Mutations in a nanobody designed against a Paenibacillus GCN5 N-acetyltransferase

The target was a GCN5 N-acetyltransferase from Paenibacillus, possibly a single domain of the full protein. Its site consisted largely of loops, flanked by the ends of helices and part of a strand. The binder was a 112-residue nanobody. All structures and effects described here were computed, and none rests on a binding measurement.

Target sequence: MDIKVRMAKKDDAFELSELFVEFIGTRSNIEKIQYQLDLLHKQPNYYVAVACLEEKVVGTAMGIVCPDIVGECQPYLLVENVVVSSVYQGSGIGKKLMNALEDFAMENLCSYIILASSKNREQAHRFYESIGYEGTKRGFIKRI

Starting nanobody: EVQLVESGGGLVQAGGSLRLSCVASGITLSGSLNAWYRQPPGNERDWVATILGGLTSYADSVKGRFTVSRDNAKNTLYLQMNSLEPEDTATYYCWDQNSLIWGQGTLVTVSS

Predicted starting complex, target first:
Amino acid sequence: MDIKVRMAKKDDAFELSELFVEFIGTRSNIEKIQYQLDLLHKQPNYYVAVACLEEKVVGTAMGIVCPDIVGECQPYLLVENVVVSSVYQGSGIGKKLMNALEDFAMENLCSYIILASSKNREQAHRFYESIGYEGTKRGFIKRI
Amino acid sequence: EVQLVESGGGLVQAGGSLRLSCVASGITLSGSLNAWYRQPPGNERDWVATILGGLTSYADSVKGRFTVSRDNAKNTLYLQMNSLEPEDTATYYCWDQNSLIWGQGTLVTVSS
């Protein structure tokens, strides 16, 4: 299976909106996604990755380089919005996306990568552990 | 006002060397992550090198030929480019993470 990972472009907005239905349960605003992709493309501390199979977007993940004020003040990478199409799960797409984000972290001299996954996502937890992540922290969310 | 101003670009023959400078005003570079990017004609902007304190990283295509450095007394970021190839032809931009700003760019043309 020939999966290629690249930076998202505004023309990916429709296919991203379809992936996000699997993520949030509702349709995303395609025009706002296009606008956001154009803005984020200009900011080197953001990397919105898409995984493509024969030009079709089948997965996405986002990395954000965050400055830090602890110790040597090395930045860290925050990972959000990891979605792989349910049709293609188990095909190594998630690993390719995470590899691309890890390369991005190394390019930006990040000291670690952090992400959160819901407690009831057992398959996702096993996936992240299989690629070297540790589930030793507790995450909390508060709606504003 | 916060500004990053690149200079030092120009026309150089393959195998030659060039040193780019990026002078910051309105901010202090020494506490920030800084990077060089380049945009070849008709192509997307590519990452070249990053510096934070004593740490550096380089794109594979420039590793061993380019060196990023910073002179904190002059508040200036440098890119020393050696063994230049025609594929290095691009507009080079500096970036500062703390201020989230780009420089205006300086054109480097490498002739064969």

Residues are numbered sequentially along each chain, with no antibody numbering scheme. In the starting model, the binder's Y37, W95 and W102 gathered around the target's P44, and Q97 in CDR3 rested on target P67. CDR2 covered the target's Q74, P75 and L109, with binder T50 and S57 both hydrogen bonding to the backbone of target E107. Binder L33 lay against target N108.

The first variant, S57A, was predicted to bind more tightly than the starting design. The CDR2 serine gave up its hydrogen bond to the target's E107 backbone, and the alanine sat against target L109. A methyl group may have suited this leucine neighbour better than a hydroxyl, particularly as binder T50 already offered E107 a partner. This variant became the current lead.

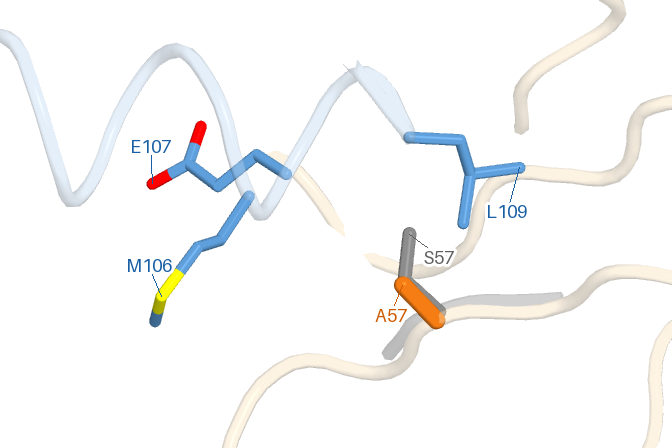
S57A beside target M106, E107 and L109, with the old side chain in gray, the new one in orange and the target's residues in blue. In every panel, a dashed line is a polar contact in that particular model; some don't hold up in repeat predictions, and the text doesn't count them.

With L33Q and T56I together, predicted affinity was lower than for the current lead. In CDR1, the glutamine kept the leucine's contact with target N108 and added a hydrogen bond to it. In CDR2, position 56 only grazed target L109, whether as threonine or isoleucine. These contacts did not explain the decline, and the pair was dropped.

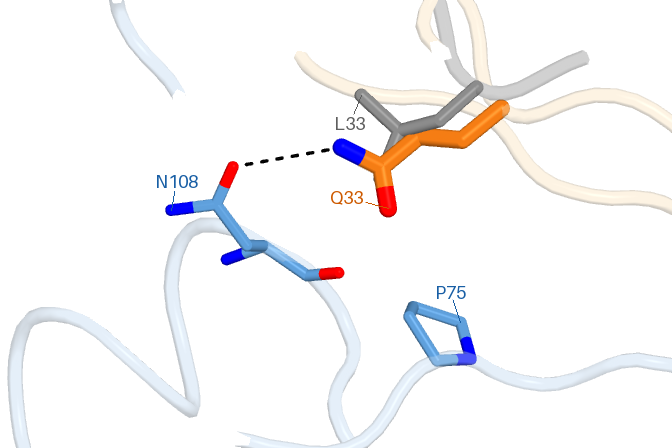
L33Q with target P75 and N108.

Pairing L33Q with Q97L improved the modelled interface. Binder Q33 now hydrogen bonded to both the side chain and the backbone of target N108. Where Q97 had touched only target P67, the leucine nestled among N45, V65, P67 and P75, a largely nonpolar patch that plausibly preferred hydrocarbon to an amide. Binder T50 also gained contact with target N108, and W95 with target N45, while L55 left target Q74. Neither mutation was isolated, and both entered the current lead.

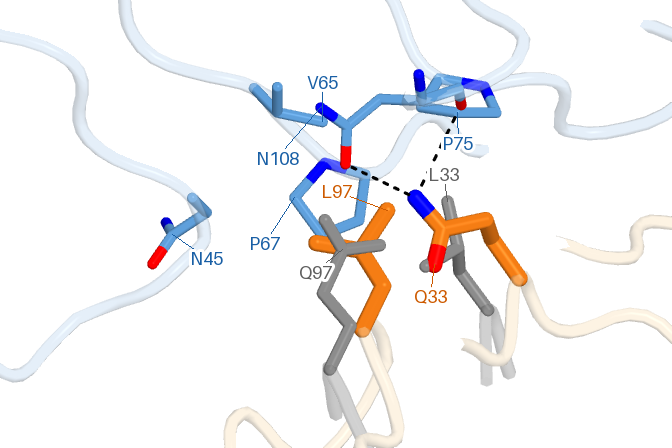
Q97L and L33Q among target N45, V65, P67, P75 and N108.

The variant carrying T50N and L97N was predicted to bind far more weakly. No reliable bound arrangement emerged, so its contacts could not be read. It had replaced the threonine bonded to the target's E107 backbone and put an amide where leucine had met the target's valine and prolines. Either change could have been costly, and neither was kept.

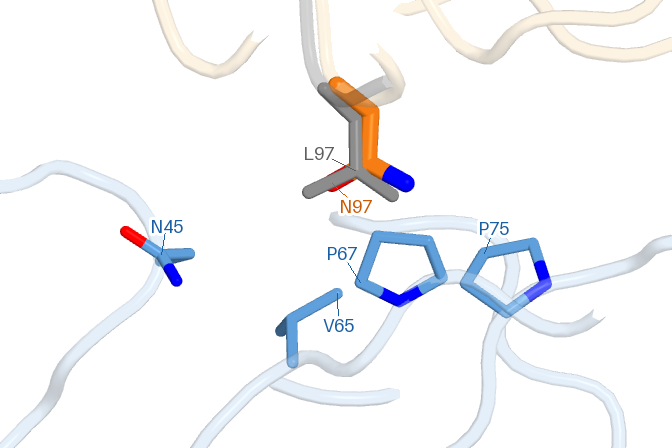
L97N, laid onto the earlier design's pose, with target N45, V65, P67 and P75.

T56I alone left predicted affinity about the same. Both side chains merely brushed target L109, so the extra hydrocarbon apparently had little to bury itself against. This hinted that T56I had not driven the earlier decline with L33Q, although the background now differed. The current lead retained T56.

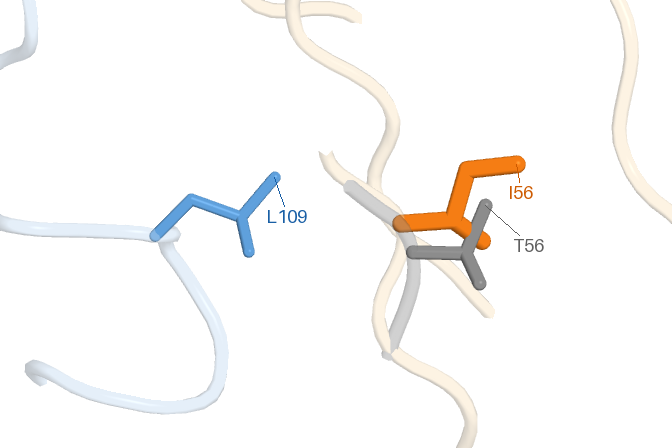
T56I next to target L109.

When Q33L, T50M, T56Y and A57N were combined, the modelled interface deteriorated sharply. Binder L33 and M50 both lay against target N108 and L109, but the hydrogen bonds from these positions to N108 and E107 were gone. Binder N57 found the backbone of target M106, while Y56 stayed peripheral. A framework hydrogen bond from binder R45 to the target's H41 backbone also disappeared. Nonpolar contact seemed a poor substitute for the lost bonds, though no single mutation could be blamed. The set was discarded.

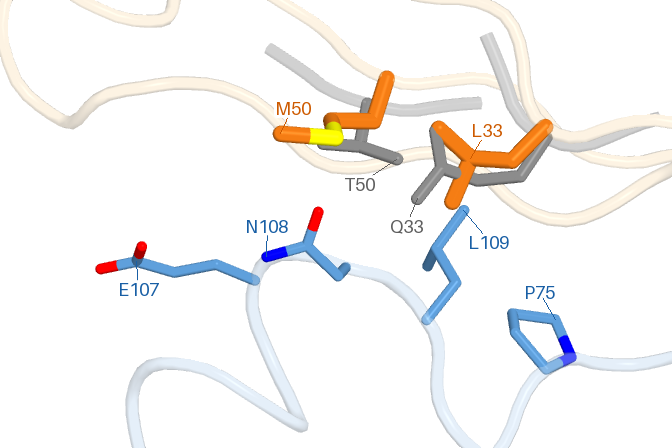
T50M and Q33L near target P75, E107, N108 and L109.

Q33N gave lower predicted affinity. The asparagine still bonded to the backbone of target N108 but no longer to its side chain. Being one methylene shorter, it probably lacked the reach to serve both. Glutamine stayed in the current lead.

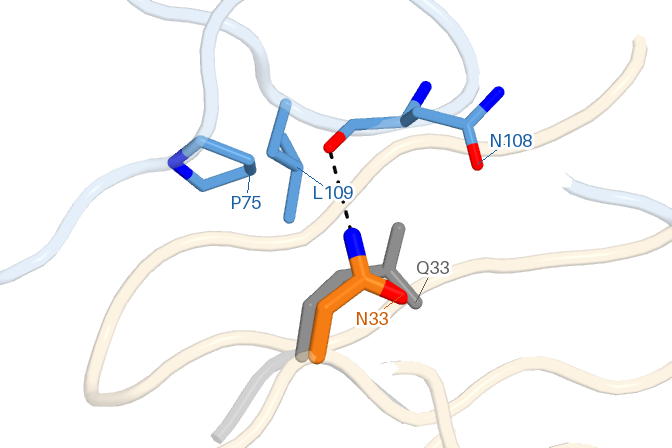
Q33N with target P75, N108 and L109.

After W95G, predicted affinity was much lower, and the nanobody could not be placed on the target with confidence. This CDR3 tryptophan had covered target P44 and N45. Aromatic rings stack well on proline, and glycine removed that surface entirely while possibly loosening the base of the loop. As a lone mutation, it marked W95 as important, and the tryptophan was retained.

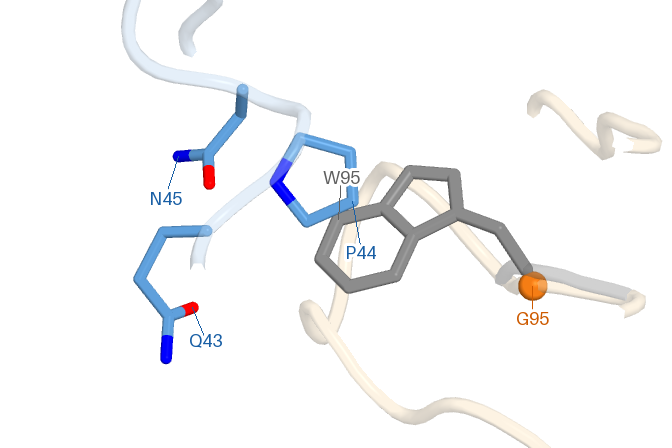
W95G, superimposed on the earlier design's pose, with target Q43, P44 and N45.

A variant with T50I, L55F, N98H and L100Y was predicted to bind much more weakly and yielded no trustworthy complex. Isoleucine kept threonine's branching but lacked the hydroxyl that presumably bonded to target E107. Phenylalanine added bulk where binder L55 had met target L109. In CDR3, N98 and L100 had only skimmed target P67 and N45, respectively. The separate effects could not be untangled, and all were rejected.

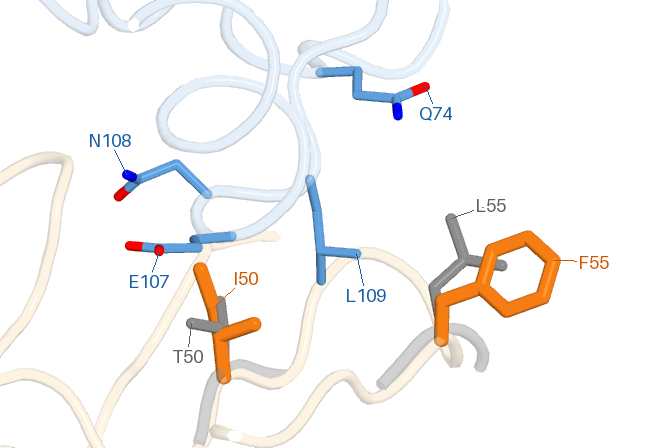
T50I and L55F, placed on the earlier design's pose, near target Q74, E107, N108 and L109.

The combination of T50L, L52N, W95Y and L100D made the modelled interface deteriorate severely, leaving the binding geometry uncertain. It removed the hydroxyl at binder position 50, shrank the ring over target P44, and replaced a leucine that had touched target Q74, P75 and L109. It also put a charge at the fringe near target N45. Any of these might have contributed, and the current lead was unchanged.

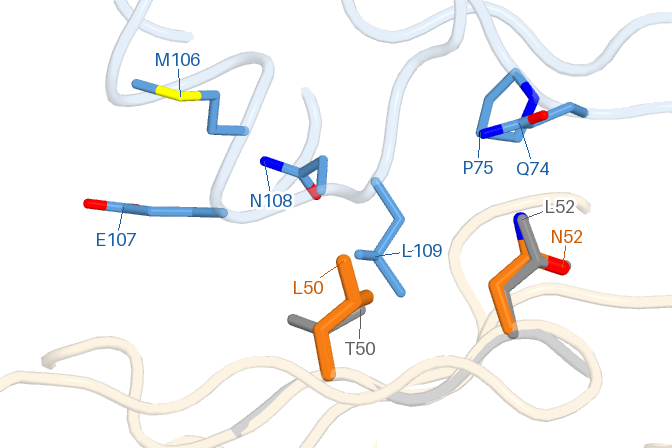
T50L and L52N, overlaid on the earlier design's pose, with target Q74, P75, E107, N108 and L109.

With N34T, L52Q, N98F and S99A, predicted affinity was higher. In CDR2, Q52 traded the leucine's packing for hydrogen bonds to the backbone of target E72 and C73. In CDR3, F98 settled against target P67 and C73, where asparagine had hardly reached P67. Binder positions 34 and 99 made no steady target contact before or after. The gain came although binder Q33 lost its bond to the side chain of target N108, T50 lost contact with that residue, and W95 left target N45. Q52 and F98 were the likeliest contributors, pairing an amide with backbone and a ring with nonpolar surface, but neither was tested alone. All four mutations passed into the current lead.

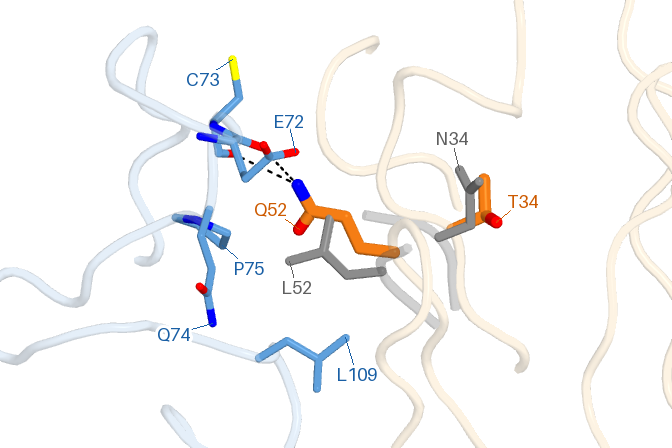
L52Q and N34T, shown with target E72, C73, Q74, P75 and L109.

Introducing T50S and L55V produced a variant predicted to bind more weakly. Serine preserved the bond to the target's E107 backbone, both new residues still touched target L109, and binder Q33 gained contact with it too. The contacts therefore showed no obvious defect, although the smaller side chains may have covered L109 less fully. The pair was not adopted.

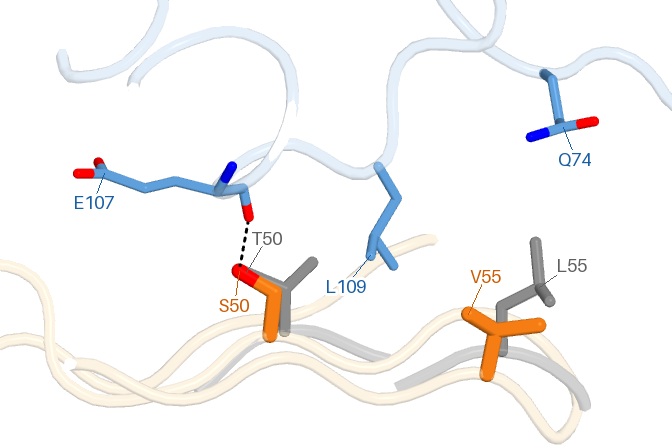
T50S and L55V beside target Q74, E107 and L109.

For T50G with L97D, predicted affinity was far lower, and no dependable complex was obtained. Glycine stripped away the side chain facing target E107 and L109. Aspartate brought a charge to where leucine had met target V65 and P75, and burying a carboxylate there would probably be expensive. The two effects could not be separated, and both mutations were dropped.

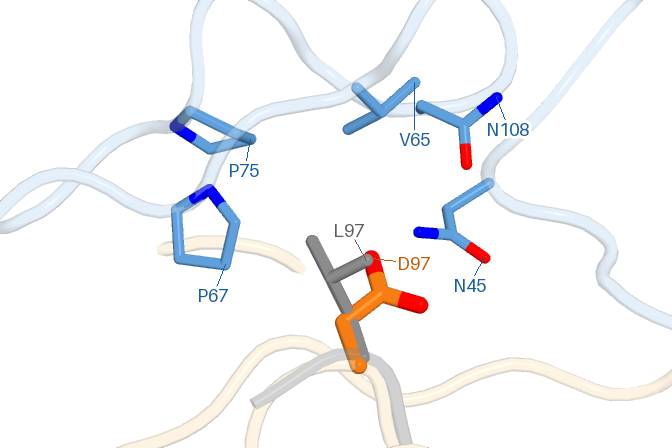
L97D, set onto the earlier design's pose, among target N45, V65, P67, P75 and N108.

The modelled interface deteriorated with L55P. Proline still touched target L109, but binder F98 lost target C73, while binder Q33 picked up target P75 and L109. These distant changes suggested that proline's constrained backbone had shifted the fit, or that its shorter reach had let the binder resettle. Leucine was kept.

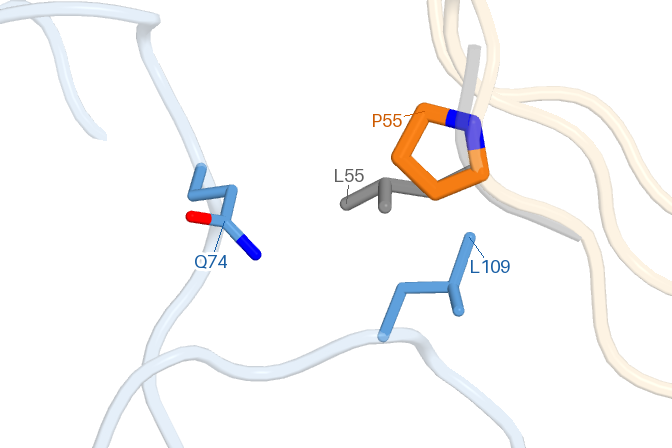
L55P with target Q74 and L109.

T50Y by itself was predicted to bind far more weakly, with no credible placement on the target. Tyrosine has a hydroxyl, but carries it beyond a large ring that probably could not fit where threonine had met target E107 and L109. The current lead kept T50.

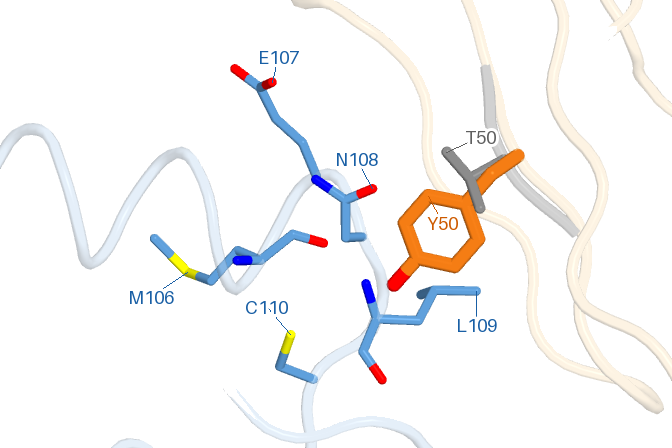
T50Y, mapped onto the earlier design's pose, near target M106, E107, N108, L109 and C110.

The best design overall carried L33Q, N34T, L52Q, S57A, Q97L, N98F and S99A. It was predicted to bind much more tightly than the starting nanobody, although confidence in its modelled interface was only moderate.

Final nanobody: EVQLVESGGGLVQAGGSLRLSCVASGITLSGSQTAWYRQPPGNERDWVATIQGGLTAYADSVKGRFTVSRDNAKNTLYLQMNSLEPEDTATYYCWDLFALIWGQGTLVTVSS

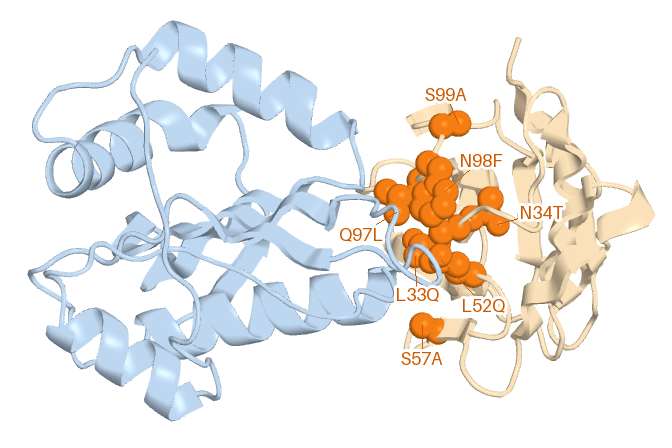
The whole final complex, with the target in pale blue, the binder in pale orange and side chains that differ from the start as orange spheres.

The predictions favored a binder that covered the target's prolines and hydrogen bonded to its backbone. Around target P44, they favored aromatic residues, with binder W95 accompanied by Y37 and W102. The rest of the framework contribution, never varied, came from binder E44 and R45 bonding to target H41, W102 bonding to the K42 backbone, and W47 resting on target E107. The patch formed by target V65, P67, C73 and P75 appeared to want nonpolar side chains, supplied by binder L97 and F98.

At the target's E107 backbone, the models favored a small hydroxyl-bearing residue, with binder T50 the best tried. Glutamines at binder positions 33 and 52 reached the backbone of target N108 and of E72 and C73, respectively, while L55 and A57 suited the neighbourhood of target L109. The predictions argued against a bulky residue at binder position 50, loss of the ring at 95, proline at 55 and a shorter amide at 33. Polar or charged residues at 97 also looked unfavorable, though that evidence came only from combined mutations.